# Reading an antibody interface on a Methylorubrum DUF6894 protein

The target is a DUF6894 domain-containing protein from Methylorubrum, possibly a single domain of it: MPRYFFDVEDGDRTVDEVGMELEGPRAAAVEAMKTLLEIGRFEVVIKDERRLTGVVRDESGKSVYRTEMAIEADWIINDGQARVPA

The starting binder is an antibody Fv: VH: QVQLVQSGAEVKKPGSSVKVSCKASGGTLSFFSVGWVRQAPGQGLEWVGSVFTAKGTANYARKFQGRVTITADKSSNIAYMELTSLRFEDTAVYYCARGYPGKEKRKNGYYLGFLEVWGQGTTVTVSS VL: QSALTQPPSASGSPGQSVTISCTGTYNDIGKHNSVSWYQQHAGKVPKLMIFEVSKRLSGVPDRFSGSKSGNTASLTVSGLQAEDEADYYCSSWDTSLNALVFGGGTKLTVL

The two are predicted to dock like this:
């Protein structure tokens, strides 16, 4: 089976040096999306990261898929009243 | 829901080896760490070692250095711990756990941050 | 090499607050915000409660809180309930050992 490498960027870049054997590029894309969602639970919700990027590389080192997760969030502050919660 | 299921209980003689498996389902080991923690009867938690699956490198507690090997196969979603030269004091419950690596902003960069999802434990009994 | 020191026991009555300490060194608790707290009921697997010093895992009641000052981390359980009776372990990364280290555990008794 072909091997695919999944790199993650979350303010700092982590290169996948091990990779996974997967059926093909569509399976690699699905796996990348699943992994990014699972990491996002910790990076975005718990650690307050707003953006995660994943890039799938094939065995030749070529990037074949890119996926990105981003959360847009802000406090709604009404005139003269609310301030950012503690 | 991510679950970790470990291989069954083992009874071993001193000087032999044990290899415990830890299969993840409902989630991935990719970009996580897998840690191994043991607990001897009536004792506290003791870290054995861990592997970060993006790098494939493992770190071991000094007392296990030279007799433990921790690996992960991301393609099968299974991690392993092998402990050799077993002694009576190695009798314990061995837990695997999926953890998230903490990161340092520097290139040396990842440490085991915490262990969220735990396997059910594998009892290893070393007796003659 | 660092070891994390916890009191072997702690106790409180229902509704009171109890604080469990975890003392390490600069190379673990002092330098890093990697302190975690685990709860273990008798005969059960450990459960992560607090990570990165003070962050509660989803589903953990807000009466559990974590903090640190210098080389000492603390877990505070307020509004103590009978179900809080368990063993509690702290952990931290130790840079000099390149290892995760645990405390010896604290048995919390609800009186």
């Amino acid at each position: 089976m072909p091997r695919y490498f999944f790199d993650v960027e979350d303010g700092d870049r982590t290169v996948d040096e091990v990779g996974m054997e997967l059926e093909g590029p569509r399976a690699a894309a699905v796996e990348a999306m699943k992994t990014l969602l699972e990491i996002g639970r910790f990076e975005v919700v718990i650690k307050d990261e707003r953006r995660l990027t994943g890039v799938v590389r094939d065995e030749s080192g070529k990037s074949v898929y890119r996926t990105e997760m981003a959360i847009e969030a802000d406090w709604i502050i009404n005139d003269g009243q609310a301030r950012v919660p503690a | 829901q991510v679950q970790l299921v470990q291989s069954g209980a083992e009874v071993k003689k001193p000087g032999s080896s044990v290899k415990v498996s830890c299969k993840a389902s409902g989630g991935t080991l990719s970009f996580f760490s897998v840690g191994w923690v043991r607990q001897a009867p009536g004792q506290g938690l003791e870290w054995v070692g861990s592997v970060f699956t993006a790098k494939g490198t493992a770190n071991y507690a000094r007392k296990f250095q030279g007799r433990v090997t921790i690996t992960a196969d991301k393609s099968s979603n299974i991690a392993y711990m092998e402990l050799t030269s077993l002694r009576f004091e190695d009798t314990a419950v061995y837990y695997c756990a999926r953890g998230y690596p903490g990161k340092e902003k520097r290139k040396n960069g990842y440490y085991l941050g915490f262990l969220e999802v735990w396997g059910q434990g594998t009892t290893v009994t070393v007796s003659s | 090499q660092s070891a994390l020191t916890q009191p072997p026991s702690a106790s409180g009555s229902p509704g009171q607050s109890v604080t469990i300490s975890c003392t390490g060194t600069y190379n673990d608790i002092g330098k890093h915000n990697s302190v975690s707290w685990y709860q273990q009921h008798a005969g059960k697997v450990p459960k992560l409660m607090i990570f990165e010093v003070s962050k509660r895992l989803s589903g953990v009641p807000d009466r559990f809180s974590g903090s640190k000052s210098g080389n000492t981390a603390s877990l505070t359980v307020s509004g103590l309930q009978a179900e809080d009776e368990a063993d509690y372990y702290c952990s931290s990364w130790d840079t000099s050992l390149n290892a995760l280290v645990f405390g010896g555990g604290t048995k919390l008794t609800v009186l």

The site combines a helical face, spanning target Glu31 to Lys47, with strand residues Phe6 and Val8 and an acidic loop region around Asp10 to Glu21. Numbering is sequential along each chain. Binder residues are marked heavy-chain or light-chain, and unmarked residues belong to the target. All structures and effects come from computation, not experiment. Each mutant is compared with the baseline, the best design up to that point.

## The CDR-H1 and CDR-H2 loops

Consider serine in place of heavy-chain Ala54, a CDR-H2 residue whose backbone hydrogen-bonds to that of Glu17. Does it raise, lower, or preserve binding?

Result: It raises predicted binding and joins the baseline. The backbone bond persists and no new contact appears, so the contacts leave the gain unexplained.

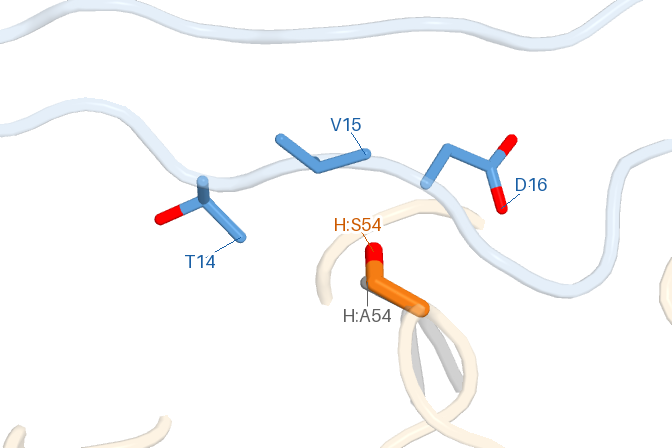
Serine in place of heavy-chain Ala54 near Thr14, Val15 and Asp16, with the old side chain gray, the new one orange and target residues blue. Here and below, any dashes link polar atoms that lie close in one sampled model; a bond that most other predictions lack is treated as absent in the text.

Heavy-chain Phe31, in CDR-H1, rests against Val8, Thr14 and Ile39. Is a mutant with isoleucine there better, worse, or the same?

Result: Far worse, by prediction. Isoleucine reaches Phe6, Val8, Thr35 and Ile39 but not Thr14, and heavy-chain Tyr100 loses Glu43. A branched chain probably fills this hydrophobic patch less well than a broad ring.

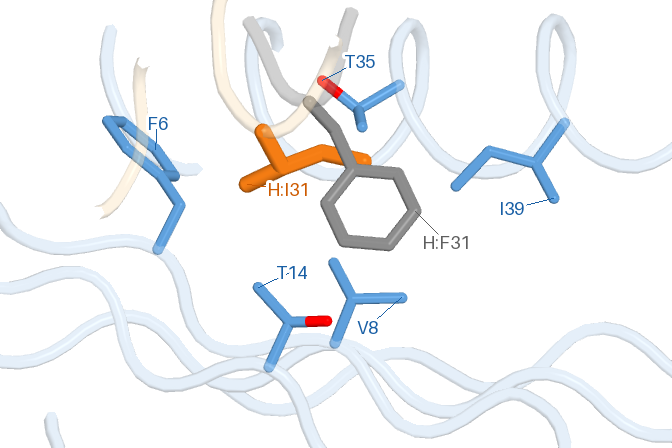
Isoleucine in place of heavy-chain Phe31, with Phe6, Val8, Thr14, Thr35 and Ile39.

Heavy-chain Phe32 lies against Glu38, Ile39 and Phe42, while heavy-chain Lys55 forms a salt bridge with Glu17 and bonds to the Val15 backbone. What do lysine in place of the former and glutamine in place of the latter do to binding?

Result: They greatly weaken predicted binding, leaving no reliable pose. Putting a charge on a hydrophobic surface or removing the salt bridge could each be responsible.

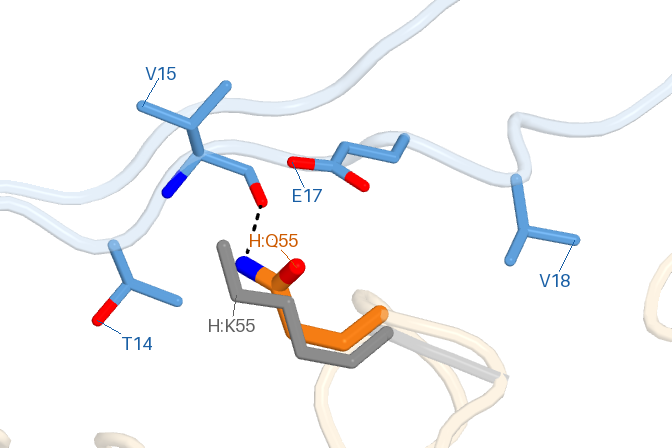
Glutamine in place of heavy-chain Lys55, with Thr14, Val15, Glu17 and Val18.

## CDR-H3 and the neighboring loops

Consider histidine in place of heavy-chain Tyr100 and leucine in place of heavy-chain Lys103. The tyrosine covers Ile39, Phe42, Glu43 and Ile46 and hydrogen-bonds to Glu43; the lysine bonds to Thr14. Is binding raised, lowered, or preserved?

Result: Predicted binding is sharply lowered. Histidine retains only Phe42, and leucine just grazes Lys47. Reduced coverage of the helix is a plausible cause, though either mutation may contribute.

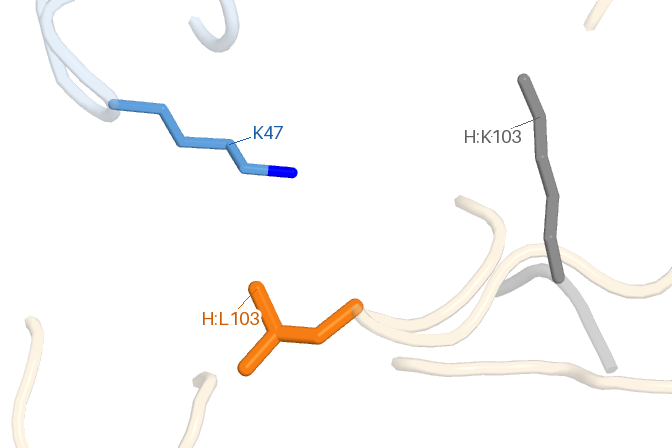
Leucine in place of heavy-chain Lys103 near Lys47, with the earlier binder superimposed on the new pose.

Heavy-chain Thr28 touches Glu38 and bonds to it through the backbone. With tyrosine there, plus tryptophan in place of helix-covering heavy-chain Tyr100, is the mutant better, worse, or the same?

Result: Much worse in the prediction, with no dependable docking arrangement. Both side chains grow, so crowding is possible at either position.

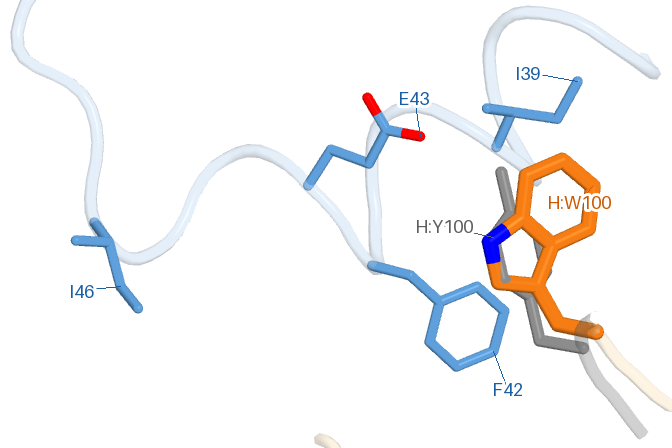
Tryptophan in place of heavy-chain Tyr100, with Ile39, Phe42, Glu43 and Ile46.

What does serine in place of heavy-chain Tyr100, the ring over Ile39 and Phe42, do to binding on its own?

Result: It severely weakens computed binding. Serine makes no lasting target contact, and although heavy-chain Pro101 now meets Phe42, a small polar side chain apparently cannot replace the ring's hydrophobic surface.

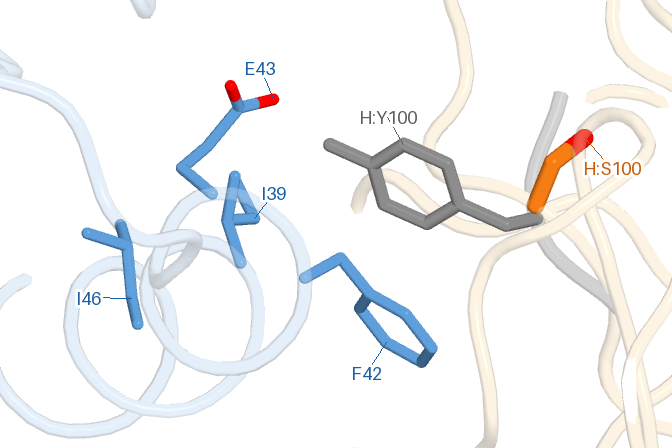
Serine in place of heavy-chain Tyr100, with Ile39, Phe42, Glu43 and Ile46.

Consider tryptophan in place of heavy-chain Thr53, a CDR-H2 residue that only brushes Val18. Does it raise, lower, or preserve binding?

Result: It lowers predicted binding drastically, and no trustworthy pose emerges. The bulky ring may distort the loop that meets Glu17, suggesting that little contact need not mean spare room.

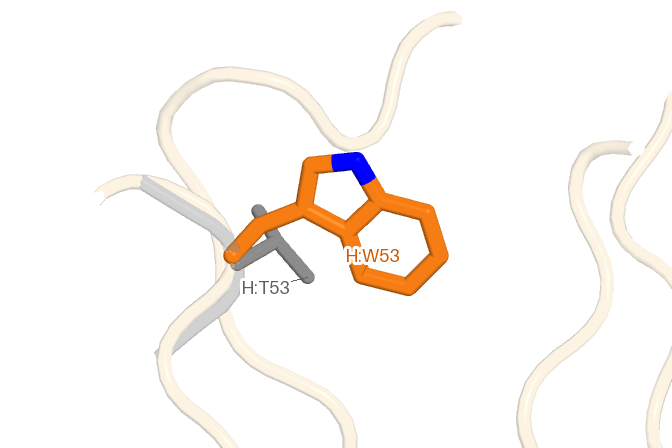
Tryptophan in place of heavy-chain Thr53, with no target residue near enough to draw.

Heavy-chain Gly27 skims Glu38, and heavy-chain Tyr100 bonds to Glu43 while covering the helix. Is a mutant with leucine and phenylalanine in their respective places better, worse, or the same?

Result: About the same by prediction, so the baseline stays. Leucine still only skims Glu38. Phenylalanine keeps Ile39 and Phe42, and heavy-chain Lys103 pairs with Glu43. Retaining the ring may be what counts.

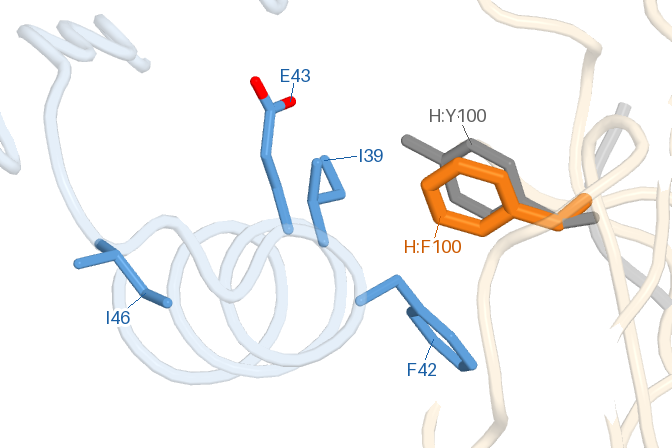
Phenylalanine in place of heavy-chain Tyr100, with Ile39, Phe42, Glu43 and Ile46.

Heavy-chain Ser30 lightly touches Phe6, Met20 and Thr35, while heavy-chain Asn108 has no consistent target contact. What do asparagine in place of the serine and aspartate in place of the asparagine do to binding?

Result: They strengthen predicted binding, and both enter the baseline. Heavy-chain Asn30 settles against Phe6 and Met20 and hydrogen-bonds to Thr35, while the aspartate stays out of contact. The amide's longer reach is a likely explanation, though this pair does not isolate it.

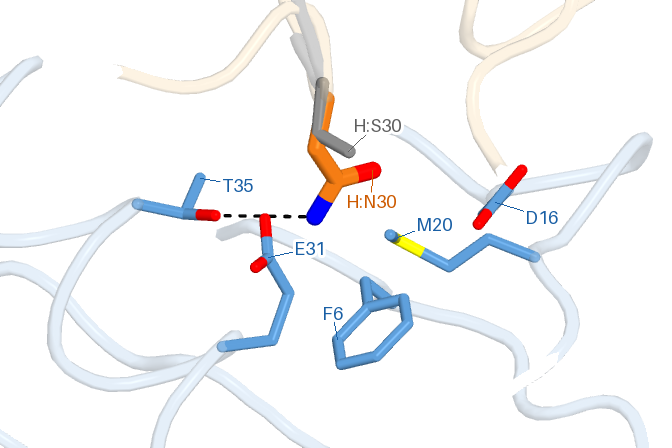
Asparagine in place of heavy-chain Ser30, with Phe6, Asp16, Met20, Glu31 and Thr35.

Consider arginine in place of heavy-chain Ser54, whose backbone bonds to Glu17, with tryptophan in place of heavy-chain Arg106, a salt-bridge partner of Asp10. Is binding raised, lowered, or preserved?

Result: Predicted binding falls steeply, and the pose becomes uncertain. Arginine may crowd the backbone pairing, and tryptophan cannot form the salt bridge; their effects cannot be separated.

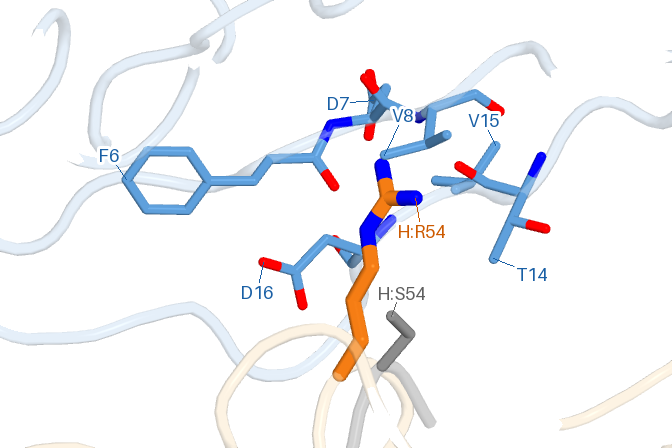
Arginine in place of heavy-chain Ser54, superimposed on the earlier design's pose, with Phe6, Asp7, Val8, Thr14, Val15 and Asp16.

## The light chain and the rim of the site

Neither heavy-chain Ser33 nor light-chain Lys55, in CDR-L2, holds a steady target contact. With alanine in place of the serine and tyrosine in place of the lysine, is the mutant better, worse, or the same?

Result: Better, as computed, and both mutations carry forward. The tyrosine lies against Val45 and Ile46, and light-chain Glu52 also meets Ile46. Covering this hydrophobic end of the helix probably helps, although the alanine, still without contact, could act indirectly.

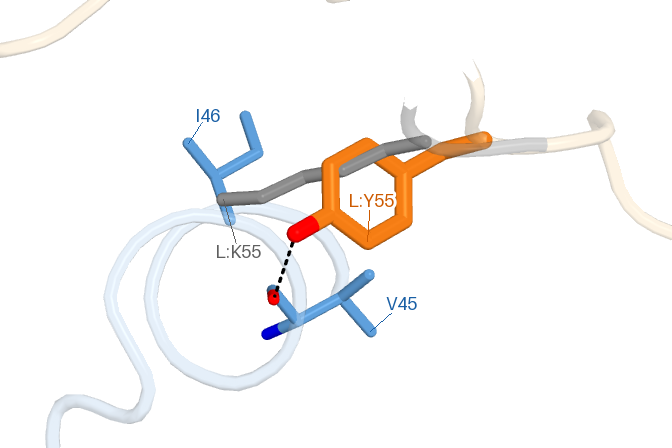
Tyrosine in place of light-chain Lys55, with Val45 and Ile46.

Heavy-chain Asn30 now touches Phe6 and Thr35 and bonds to Glu31; heavy-chain Lys103 pairs with Asp10 but sits near the like-charged Lys47. What do serine and leucine in their respective places do to binding?

Result: They weaken predicted binding. Serine only grazes Phe6, Met20 and Thr35, while leucine rests on Ile46 and Lys47. The lost hydrogen bond and salt bridge together may outweigh the new packing.

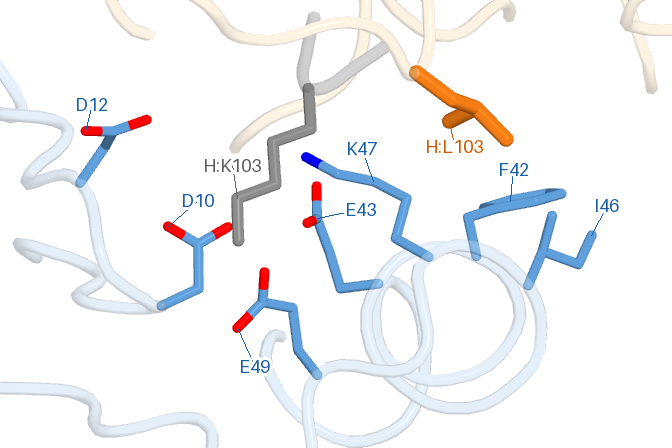
Leucine in place of heavy-chain Lys103, with nearby residues including Asp10, Ile46 and Lys47.

Consider valine in place of heavy-chain Ser54, the backbone partner of Glu17, with proline in place of heavy-chain Arg98, which pairs with Glu38 close to Arg41. Is binding raised, lowered, or preserved?

Result: It is greatly lowered in the model. Valine keeps the backbone bond and adds Asp16, whereas proline has no stable contact. Losing the Glu38 salt bridge or reshaping the base of CDR-H3 seems likelier to be the cause, but valine is not cleared.

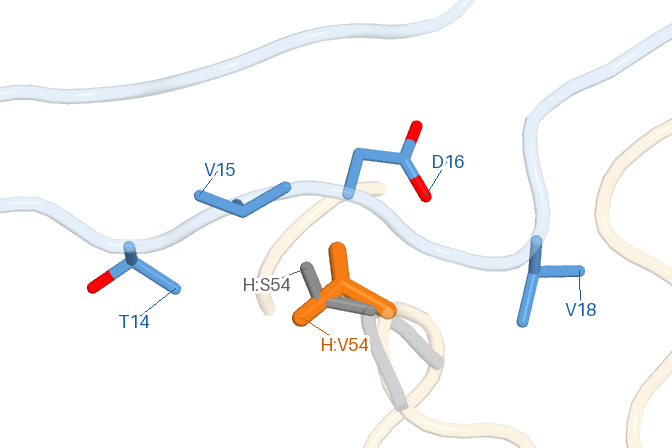
Valine in place of heavy-chain Ser54, with Thr14, Val15, Asp16 and Val18.

Heavy-chain Lys107, in CDR-H3, makes no persistent target contact. Is a mutant with histidine there better, worse, or the same?

Result: Predicted to be about the same, and the baseline is kept. Histidine only brushes Asp12, consistent with a peripheral position.

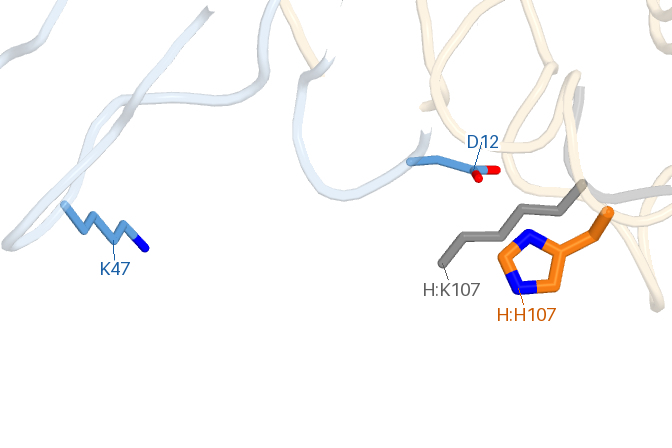
Histidine in place of heavy-chain Lys107, with Asp12 and Lys47.

## The helical face and its border with the strand

Heavy-chain Tyr100 currently contacts Ile39, Phe42 and Glu43, and hydrogen-bonds to Glu43. What does phenylalanine in its place, with no other mutation, do to binding?

Result: Nothing notable; predicted binding holds steady and the baseline keeps tyrosine. Phenylalanine preserves the packing without the hydrogen bond, so the ring seems to matter more than the hydroxyl.

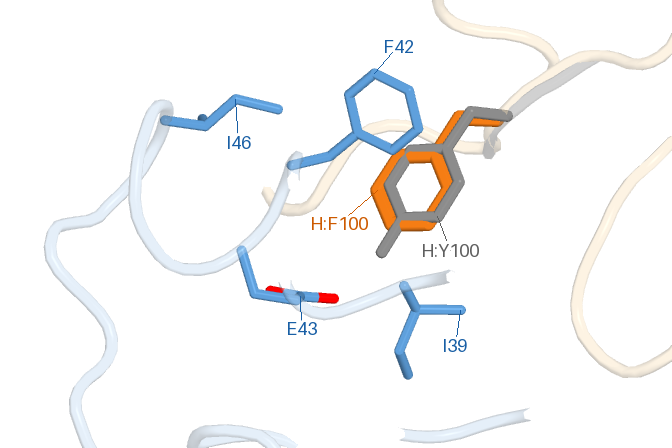
Phenylalanine in place of heavy-chain Tyr100, with Ile39, Phe42, Glu43 and Ile46.

Consider lysine in place of heavy-chain Asn30, which touches Phe6 and Thr35 and bonds to Glu31. Does it raise, lower, or preserve binding?

Result: It lowers predicted binding substantially. Lysine turns toward a salt bridge with Asp16 and the Gly19 backbone, while heavy-chain Thr28 loses its Glu31 bond and its packing on Glu38. The new charge pair apparently cannot repay this loosened hold on the helix.

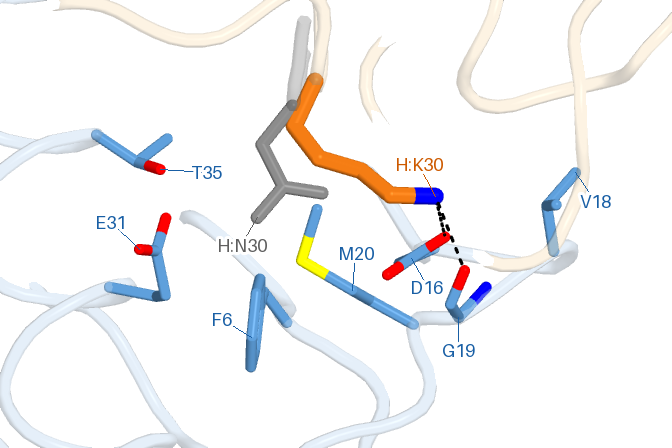
Lysine in place of heavy-chain Asn30, with nearby residues including Phe6, Asp16, Gly19, Glu31 and Thr35.

Is a mutant with leucine in place of that same heavy-chain Asn30, the hydrogen-bond partner of Glu31, better, worse, or the same?

Result: Far worse, by prediction. Leucine still meets Phe6 and Thr35 but cannot bond to Glu31. Since the two side chains are similar in size, the polar amide appears important.

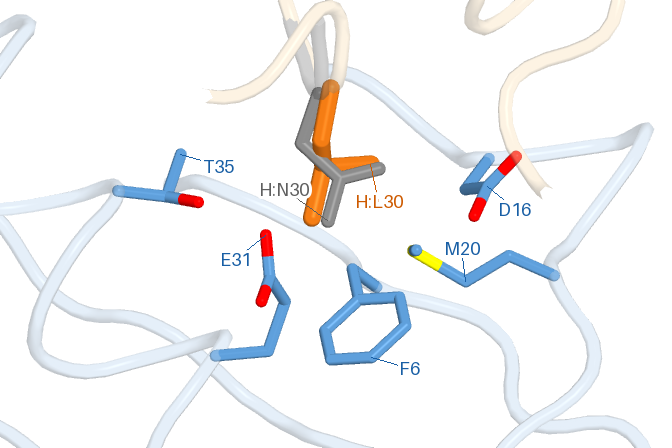
Leucine in place of heavy-chain Asn30, with Phe6, Asp16, Met20, Glu31 and Thr35.

## What the target wants

The best design overall carries heavy-chain Asn30, Ala33, Ser54 and Asp108 with light-chain Tyr55: VH: QVQLVQSGAEVKKPGSSVKVSCKASGGTLNFFAVGWVRQAPGQGLEWVGSVFTSKGTANYARKFQGRVTITADKSSNIAYMELTSLRFEDTAVYYCARGYPGKEKRKDGYYLGFLEVWGQGTTVTVSS VL: QSALTQPPSASGSPGQSVTISCTGTYNDIGKHNSVSWYQQHAGKVPKLMIFEVSYRLSGVPDRFSGSKSGNTASLTVSGLQAEDEADYYCSSWDTSLNALVFGGGTKLTVL

It is predicted to bind far better than the start, with a confidently modelled interface.

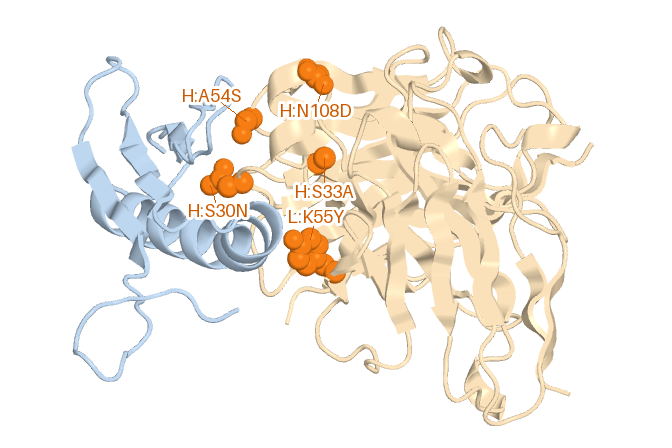
The final complex, with the target pale blue, the binder pale orange and side chains that differ from the start as orange spheres.

The predictions favor aromatic rings on the hydrophobic patches: phenylalanine at heavy-chain position 31 against Val8 and Ile39, and tyrosine or phenylalanine at heavy-chain position 100 against Ile39 and Phe42. Heavy-chain Phe32 and light-chain Tyr55 extend this coverage along the helix, though neither is tested alone. Heavy-chain position 30 prefers asparagine, which both packs and hydrogen-bonds, and heavy-chain position 54 does well with a small serine at the Glu17 backbone pairing.

Around this core, the favored design matches Glu17, Glu38 and Asp10 with heavy-chain Lys55, Arg98, Lys103 and Arg106. Every mutant removing one of these charges scores lower, although each also carries a second mutation. The predictions argue against losing the rings at heavy-chain positions 31 and 100, placing tryptophan at heavy-chain position 53, or trading heavy-chain Asn30 for lysine or leucine.